# A minibinder against a ubiquitin-protein ligase from Candidatus Kentron

The target was a ubiquitin-protein ligase from Candidatus Kentron sp. TC, possibly just one domain of the full protein. The site took in its N-terminal helix, the loops beside that helix and an extended stretch near the C-terminus. All structures and binding effects described here are predictions from computation, and none was measured.

Target sequence: MADIRTIRLKNEYEQMNNLARQGDLISWKAASGTAPYVDGYLLTVKARTLTGPEPSYRDTHSIRVTIPYDYPNSAPKVQMLSSPYVYHPNWYTDGRWCHGSWNSSESLGDFVIRMIKTLFFDEEITNPGNSANGEAKNWYQNSRNKRYLPKPPAGYPDPTAVPTFKVKRKFKVSR

Starting minibinder, 69 residues: MFKLKKNMSKKNKEHFLEFLKKSVVNYFVYTEEAKEKGALKSDYDYYKEAYEEAKQNLKEFREQLRKLQ

Predicted starting complex, target first:
């Protein structure tokens, strides 16, 4: 009999696969756990974003997402592995993401998309009021720096999108 | 059998019920799309089994909730 964490992990794996199938913004490898019960993801995220106030930028990021033992009671942990780290009000200078509030009904797929939106400085997600990096907060709040913010993609992949199926070949019976 | 922790908060019970309902709907849609699109039998069987499992999980969780009242 599966427990809640096990049921969640299987669903999250489906959503992470859905994200990886929708272009190259997100790809990943399992860092821990056995499919479909992966509890550590090593992401490669192709999202040009700020790494410093000069401005400086990085186009591709390595990010570790770790699912805690009491999931979904506690949120996943997000650590950027690639340096220099993202320069953003909601990312600590040591590369951790301050994810804000945790809703235990939030899927990992939605959580990862919300994280990626910070890399594009999405105005609804970026929260200077909940600052993890005060220098990045001050830089972001200077309206002259708006011209340096990264350009968002046309859209984000949908963790619940219908998968693309391989189509079986059928022998035509009659027309 | 589903093993439910007895001290789960009311909020977390509601959140997990919501999750299970969404999962049933999602796997239903995936199964029907696989059928409609003529997917390989292995893909159809995968989503069909996931759909049946999601339904069973929802049924078992509702039953556990009634027993705790």
């Amino acid at each position: 009999m599966a427990d809640i964490r096990t049921i969640r992990l299987k669903n999250e794996y489906e959503q992470m696969n859905n994200l990886a199938r929708q272009g190259d913004l997100i790809s990943w490898k399992a860092a821990s756990g056995t499919a479909p019960y992966v509890d550590g993801y090593l992401l490669t995220v192709k999202a040009r974003t700020l790494t410093g106030p000069e401005p400086s930028y990085r186009d591709t990021h390595s990010i570790r997402v770790t699912i805690p033992y009491d999931y979904p009671n506690s949120a996943p942990k997000v650590q950027m592995l690639s340096s220099p780290y993202v320069y953003h009000p909601n990312w600590y200078t040591d590369g951790r993401w301050c994810h804000g509030s945790w809703n235990s009904s939030e899927s990992l797929g939605d959580f990862v998309i919300r994280m990626i939106k910070t890399l594009f400085f999405d105005e609804e997600i970026t929260n200077p009021g909940n600052s993890a990096n005060g220098e990045a907060k001050n830089w972001y709040q200077n309206s002259r720096n708006k011209r340096y913010l990264p350009k968002p993609p046309a859209g984000y992949p949908d963790p619940t999108a219908v998968p693309t199926f391989k189509v079986k070949r059928k022998f035509k019976v009659s027309r | 059998m589903f093993k439910l922790k007895k001290n789960m908060s009311k909020k977390n019970k509601e959140h997990f019920l919501e999750f299970l309902k969404k999962s049933v709907v999602n796997y239903f849609v995936y199964t029907e799309e696989a059928k409609e699109k003529g997917a390989l039998k292995s893909d159809y069987d995968y989503y069909k089994e996931a759909y049946e499992e999601a339904k069973q999980n929802l049924k078992e969780f509702r039953e556990q909730l009634r027993k705790l009242q």

The binder had two helices joined by a short loop. Its F16, F19 and Y27, on helix 1, lay along the target's N-terminal helix, while its N12 and H15 hydrogen-bonded to the target loop around S104. From helix 2, the binder's Y46 and Y47 both bonded to target E14. The end of helix 1 and the connecting loop gathered around F165 in the target's C-terminal stretch.

In each round a script made one substitution in the parent, meaning the best design up to that point, and the variant was compared with that parent.

## The connecting loop and the target's C-terminal stretch

Round 1 made A39I in the binder's connecting loop, and computed binding fell sharply. The alanine had rested against target F165, and the isoleucine still did, but binder E33 lost its contact with that ring. Farther away, binder F16 and N57 both came off target I7. New contacts from binder E18 to target S105 and from binder K41 to target F171 did not compensate. The branched side chain probably needed more room than the position offered and shifted the way the binder sat. A39 was kept.

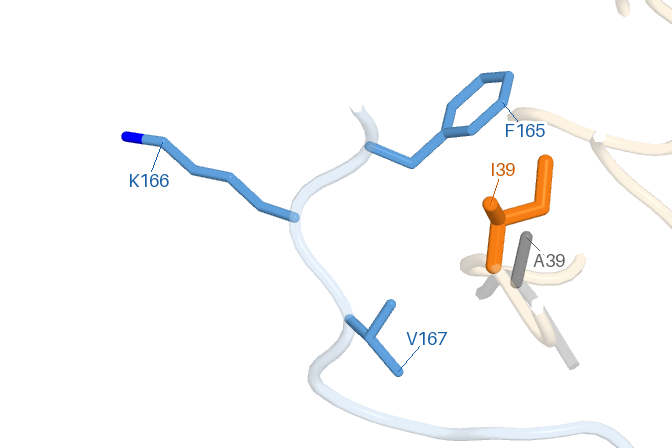
A39I beside target F165, K166 and V167, with the old side chain in gray, the new one in orange and the target's residues in blue. Throughout, dashed lines are the polar contacts of just the one model drawn; the discussion ignores those that don't recur across predictions.

In round 2, D43N, early in helix 2, left computed binding about where it was. The aspartate had only grazed target F165 and K166. The neutral asparagine settled against F165 and hydrogen-bonded to the backbone of K166. That closer fit brought no clear benefit, and the starting design remained the parent.

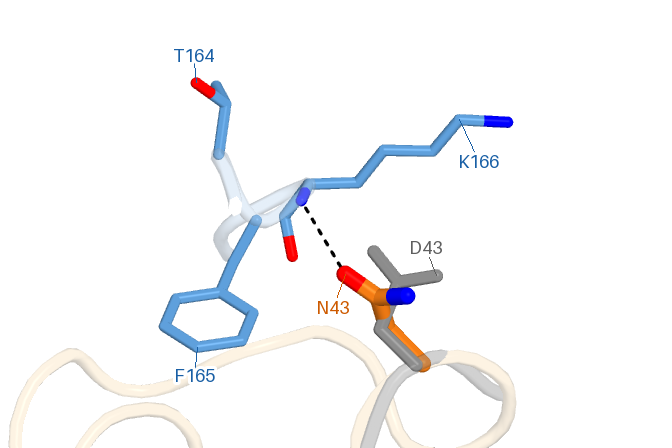
D43N with target T164, F165 and K166.

Round 3 tried L40E in the connecting loop, and computed binding went up. Like the leucine, the glutamate lay against target K166 and K168 and made a main-chain hydrogen bond with the K166 main chain. Binder D43 also gained a bond to the K166 backbone, although a similar bond had done little in round 2. The likelier explanation is charge: a carboxylate suits two neighboring lysines better than a hydrocarbon does, and glutamate's methylenes can still lie along their stems. No salt bridge appeared, so this remains an inference. The L40E design became the parent.

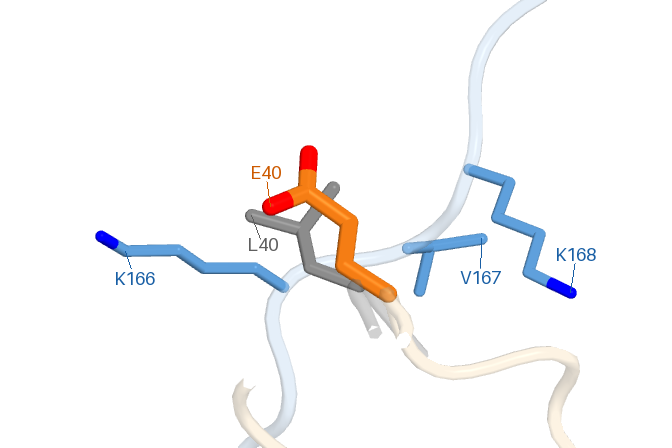
L40E alongside target K166, V167 and K168.

## Helix 1 against the target's N-terminal helix and serine loop

Computed binding dropped steeply in round 4, with F19L on helix 1. The phenylalanine had spanned target R8 and N11, which are about one helical turn apart. Leucine reached only R8, and binder H15 also lost its packing against target S104. Leucine is hydrophobic too, but it is shorter and has no flat face, which suggests that the reach and shape of the ring mattered here. The parent kept F19.

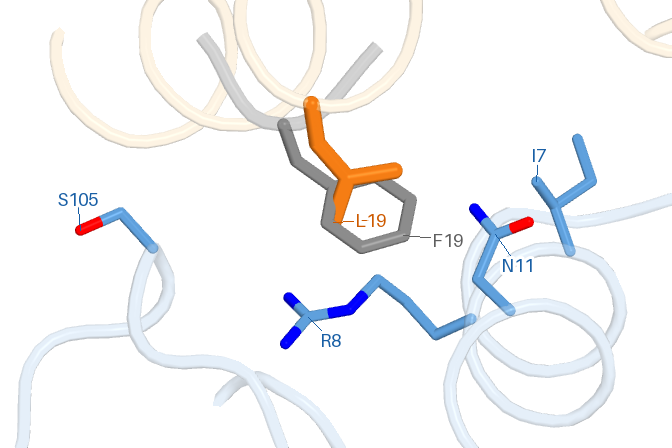
F19L with target I7, R8, N11 and S105.

Round 5 introduced H15E, one turn earlier on helix 1, with little effect on computed binding. The histidine had lain against target N103, S104 and S105, hydrogen-bonding to the first two. Glutamate let go of N103 but still bonded to both the side chain and the backbone of S104, and still touched S105. Binder N12 lost its own bond to S104. This polar loop apparently accepted either hydrogen-bonding partner, and H15 stayed.

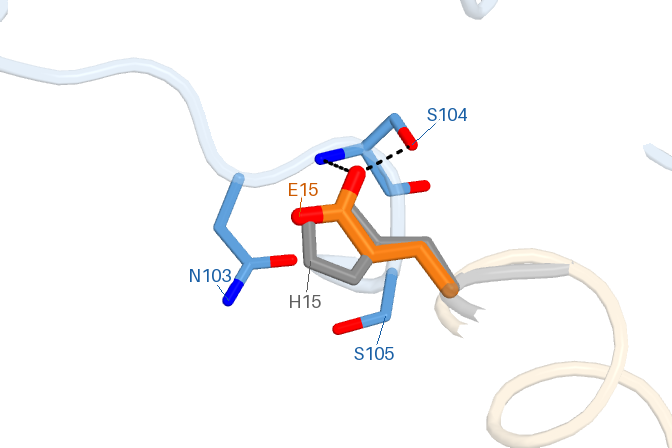
H15E next to target N103, S104 and S105.

## The two ends of the interface

F61Y, late in helix 2, was the substitution in round 6, and computed binding held roughly level. The phenylalanine had been only just within reach of target M1, and the tyrosine made fuller contact with it. A chain terminus is often mobile, which may be why touching it counted for so little. The substitution was not carried forward.

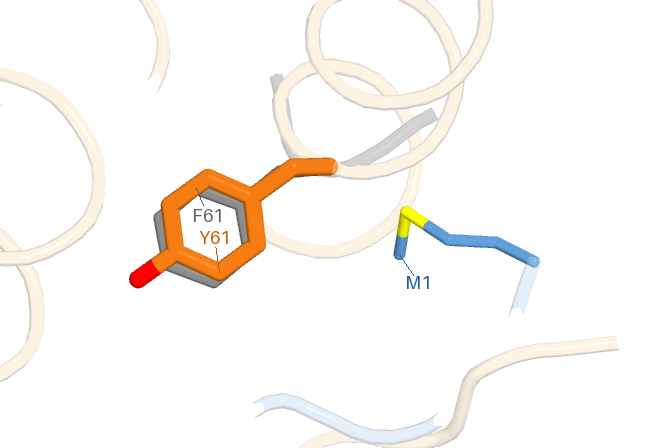
F61Y near target M1.

Round 7 made A39F in the connecting loop, and computed binding went down by a large margin. The new ring touched target F165, as the alanine had, but binder E33, A34 and K37 all lost their contacts with that residue. Pairing two aromatic rings can look attractive, yet here it came at the expense of the cradle that helix 1 formed around F165. Together with the isoleucine result, this suggests that position 39 had to be small for its neighbors to close in. Alanine was again retained.

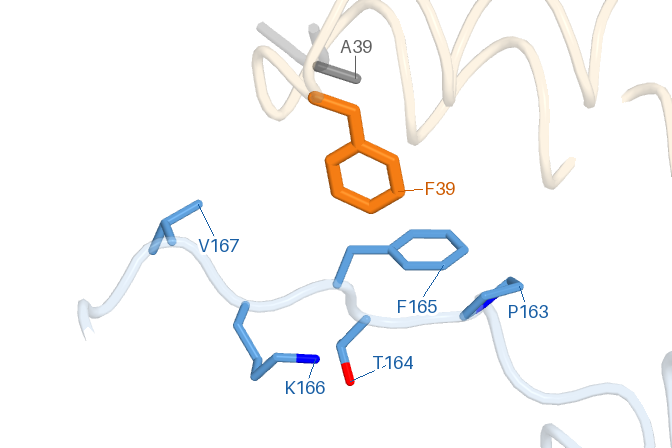
A39F with the target stretch P163, T164, F165, K166 and V167.

## The middle of helix 1

With S23D in round 8, computed binding declined. The parent's serine hydrogen-bonded to target N11, and the aspartate preserved that bond, but one turn along, binder Y27 lost its contact with target E14. This part of the target helix carries two acids, E12 and E14, so an added negative charge may have been unwelcome. Aspartate is also a poor residue for the middle of a helix. Either effect could have contributed, and the serine stayed.

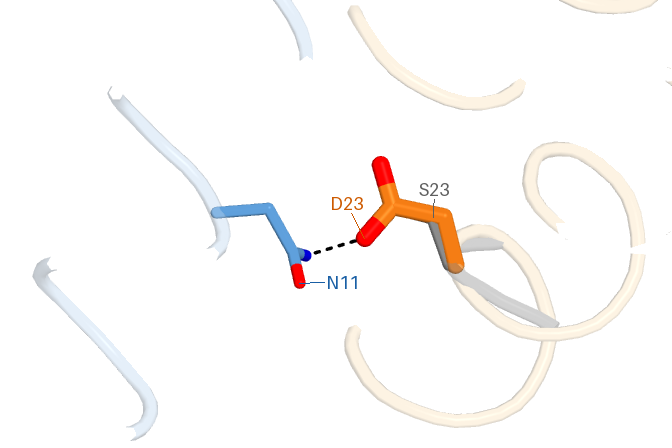
S23D beside target N11.

Round 9, E18L, produced no appreciable change in computed binding. The binder's glutamate had made a hydrogen bond to target S105, whereas leucine, which has no polar group on its side chain, merely brushed that serine. The bond was probably worth little, as is common where water can stand in for either partner. The parent was unchanged.

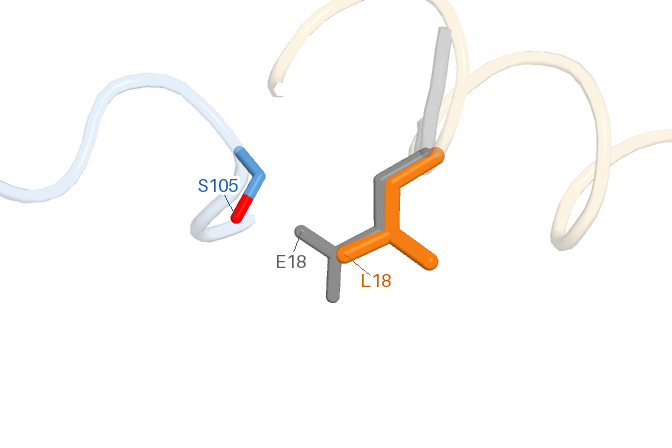
E18L near target S105.

Round 10 tested F19Y, and computed binding rose. Tyrosine kept the phenylalanine's contacts with target R8 and N11, extended to target E12 and S107, and hydrogen-bonded to E12. Binder Y27 also picked up a hydrogen bond to target N11. Read alongside F19L, this suggests that the position favored a ring broad enough to cover R8 and N11, with a hydroxyl at its tip to engage the carboxylate beyond them. The design carrying L40E+F19Y became the parent.

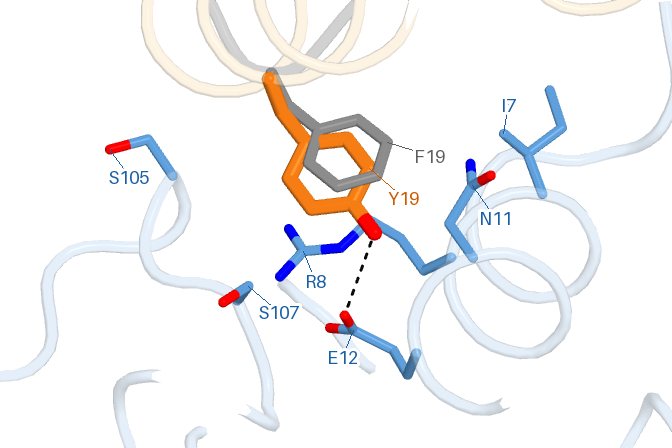
F19Y among target I7, R8, N11, E12, S105 and S107.

## Side chains around target F165 and I4

In round 11, computed binding was much the same after K37Q, at the end of helix 1. Lysine and glutamine both leaned on target F165, and in the variant binder D43 touched that ring as well. The contact probably depended on the aliphatic stem the two side chains share, more than on the lysine's positive charge. K37 remained in place.

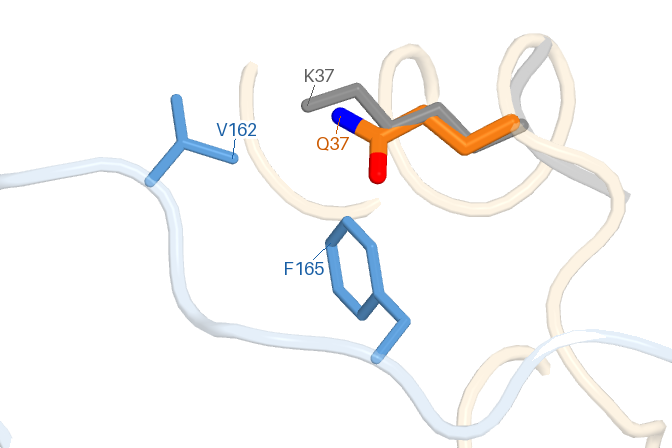
K37Q with target V162 and F165.

Round 12 put F16M into helix 1, and computed binding hardly moved. The phenylalanine had covered target I4, I7 and R8. Methionine held on to I4 and R8, while binder F61 came into contact with I4. The hydrogen bonds nearby were rearranged: binder M16 and N12 bonded to target S104 through their backbones, N12 gave up its earlier bond to that serine, and binder H15 lost its bonds to target N103 and the S104 backbone. A flexible hydrophobic side chain seemed able to substitute for the ring on this nonpolar patch, with gains and losses roughly cancelling. The parent kept F16.

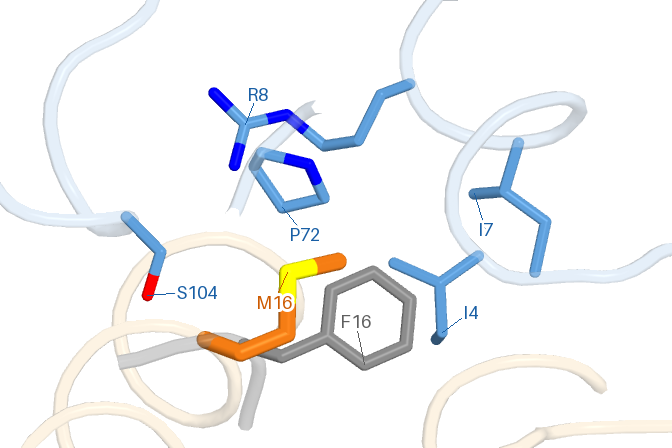
F16M with target I4, I7, R8, P72 and S104.

## Along helix 2

E53Q, in round 13, neither raised nor lowered computed binding to any clear degree. The binder's glutamate had formed a salt bridge with target K10, and the glutamine had no lasting contact with the target. Elsewhere, binder S23 regained a hydrogen bond to target N11. That may have offset the loss, or the salt bridge may have added little once the cost of desolvating its charges was paid. E53 was retained.

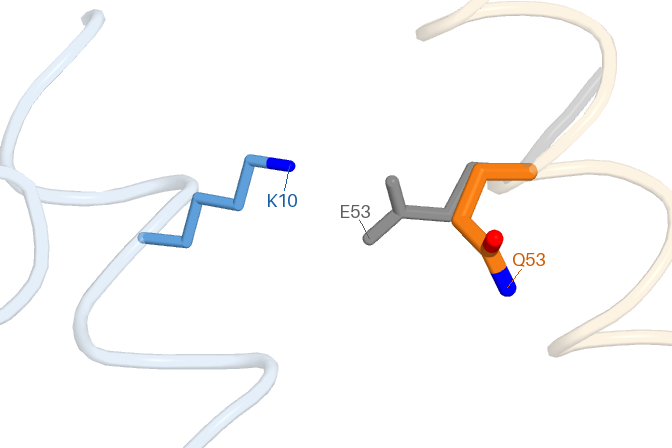
E53Q near target K10.

Round 14 made K41Q at the start of helix 2, and computed binding stayed essentially flat. Both side chains had only a glancing contact with target K168. Removing a positive charge near a target lysine might have been expected to help, but position 41 was probably too peripheral for that to register. The lysine stayed.

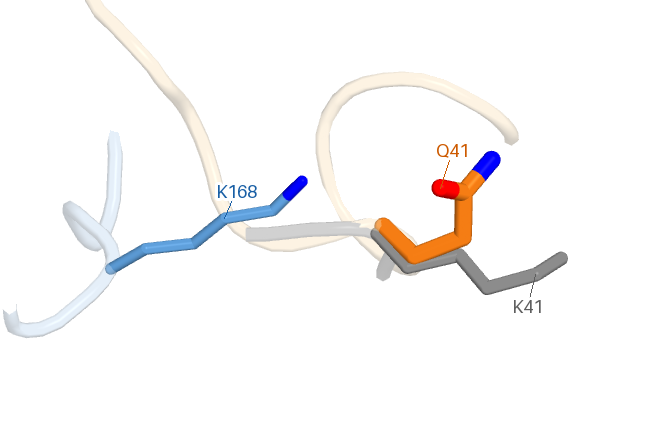
K41Q near target K168.

Round 15 applied F61Y to the parent that now carried L40E+F19Y, and computed binding showed no real change. Here the phenylalanine did lie against target M1, while the tyrosine made no persistent contact with the target and binder E60 also came away from M1. In round 6 the same substitution had increased contact with M1. Neither direction mattered much, which suggests that this end of the interface contributed little. The parent kept F61.

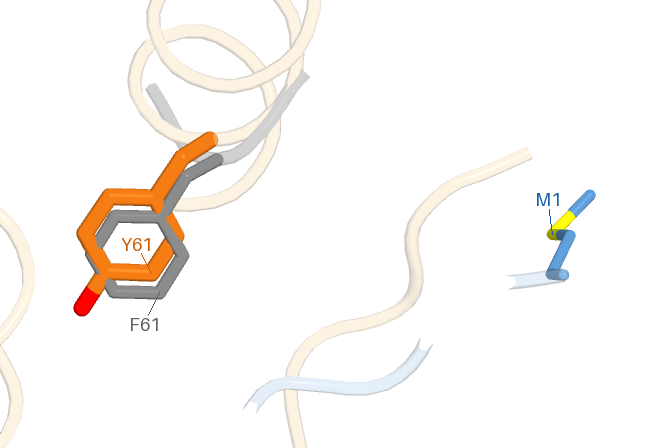
F61Y and target M1, in the L40E+F19Y background.

## The resulting complex

The best design overall was L40E+F19Y. Its computed binding was higher than that of the starting design, and its interface was predicted with confidence.

Final sequence: MFKLKKNMSKKNKEHFLEYLKKSVVNYFVYTEEAKEKGAEKSDYDYYKEAYEEAKQNLKEFREQLRKLQ

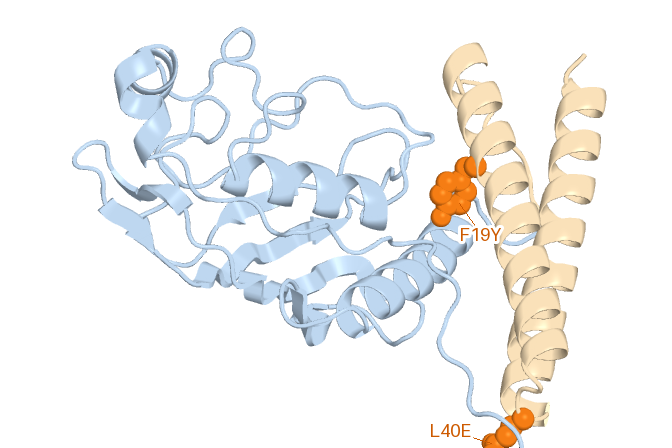
The whole final complex, with the target in pale blue, the binder in pale orange and the side chains changed by L40E+F19Y as orange spheres.

## What this target wants from a binder

On the target's N-terminal helix, the predictions favor an aromatic ring at binder position 19. Tyrosine did best of the residues tried, covering target R8 and N11 and bonding to E12. Binder position 16 accepted either phenylalanine or methionine over target I4, and position 23 did better with a small, neutral serine than with aspartate.

At the target's C-terminal stretch, the predictions favor alanine at binder position 39, apparently leaving room for binder E33, A34 and K37 to surround target F165. They also favor glutamate over leucine at binder position 40, next to target K166 and K168, with the main-chain bond to K166 intact. The binder's Y27, Y30, Y46 and Y47 engaged target N11, E14 and the segment from T160 to F165, but they were never substituted, so their importance rests on the modelled structure alone.

Binder positions 15, 18, 37, 41, 43, 53 and 61 each tolerated the one alternative tried, even when a hydrogen bond or salt bridge came or went. The predictions argue most strongly against adding bulk at position 39 or trading the ring at position 19 for a shorter aliphatic side chain, and less strongly against aspartate at position 23.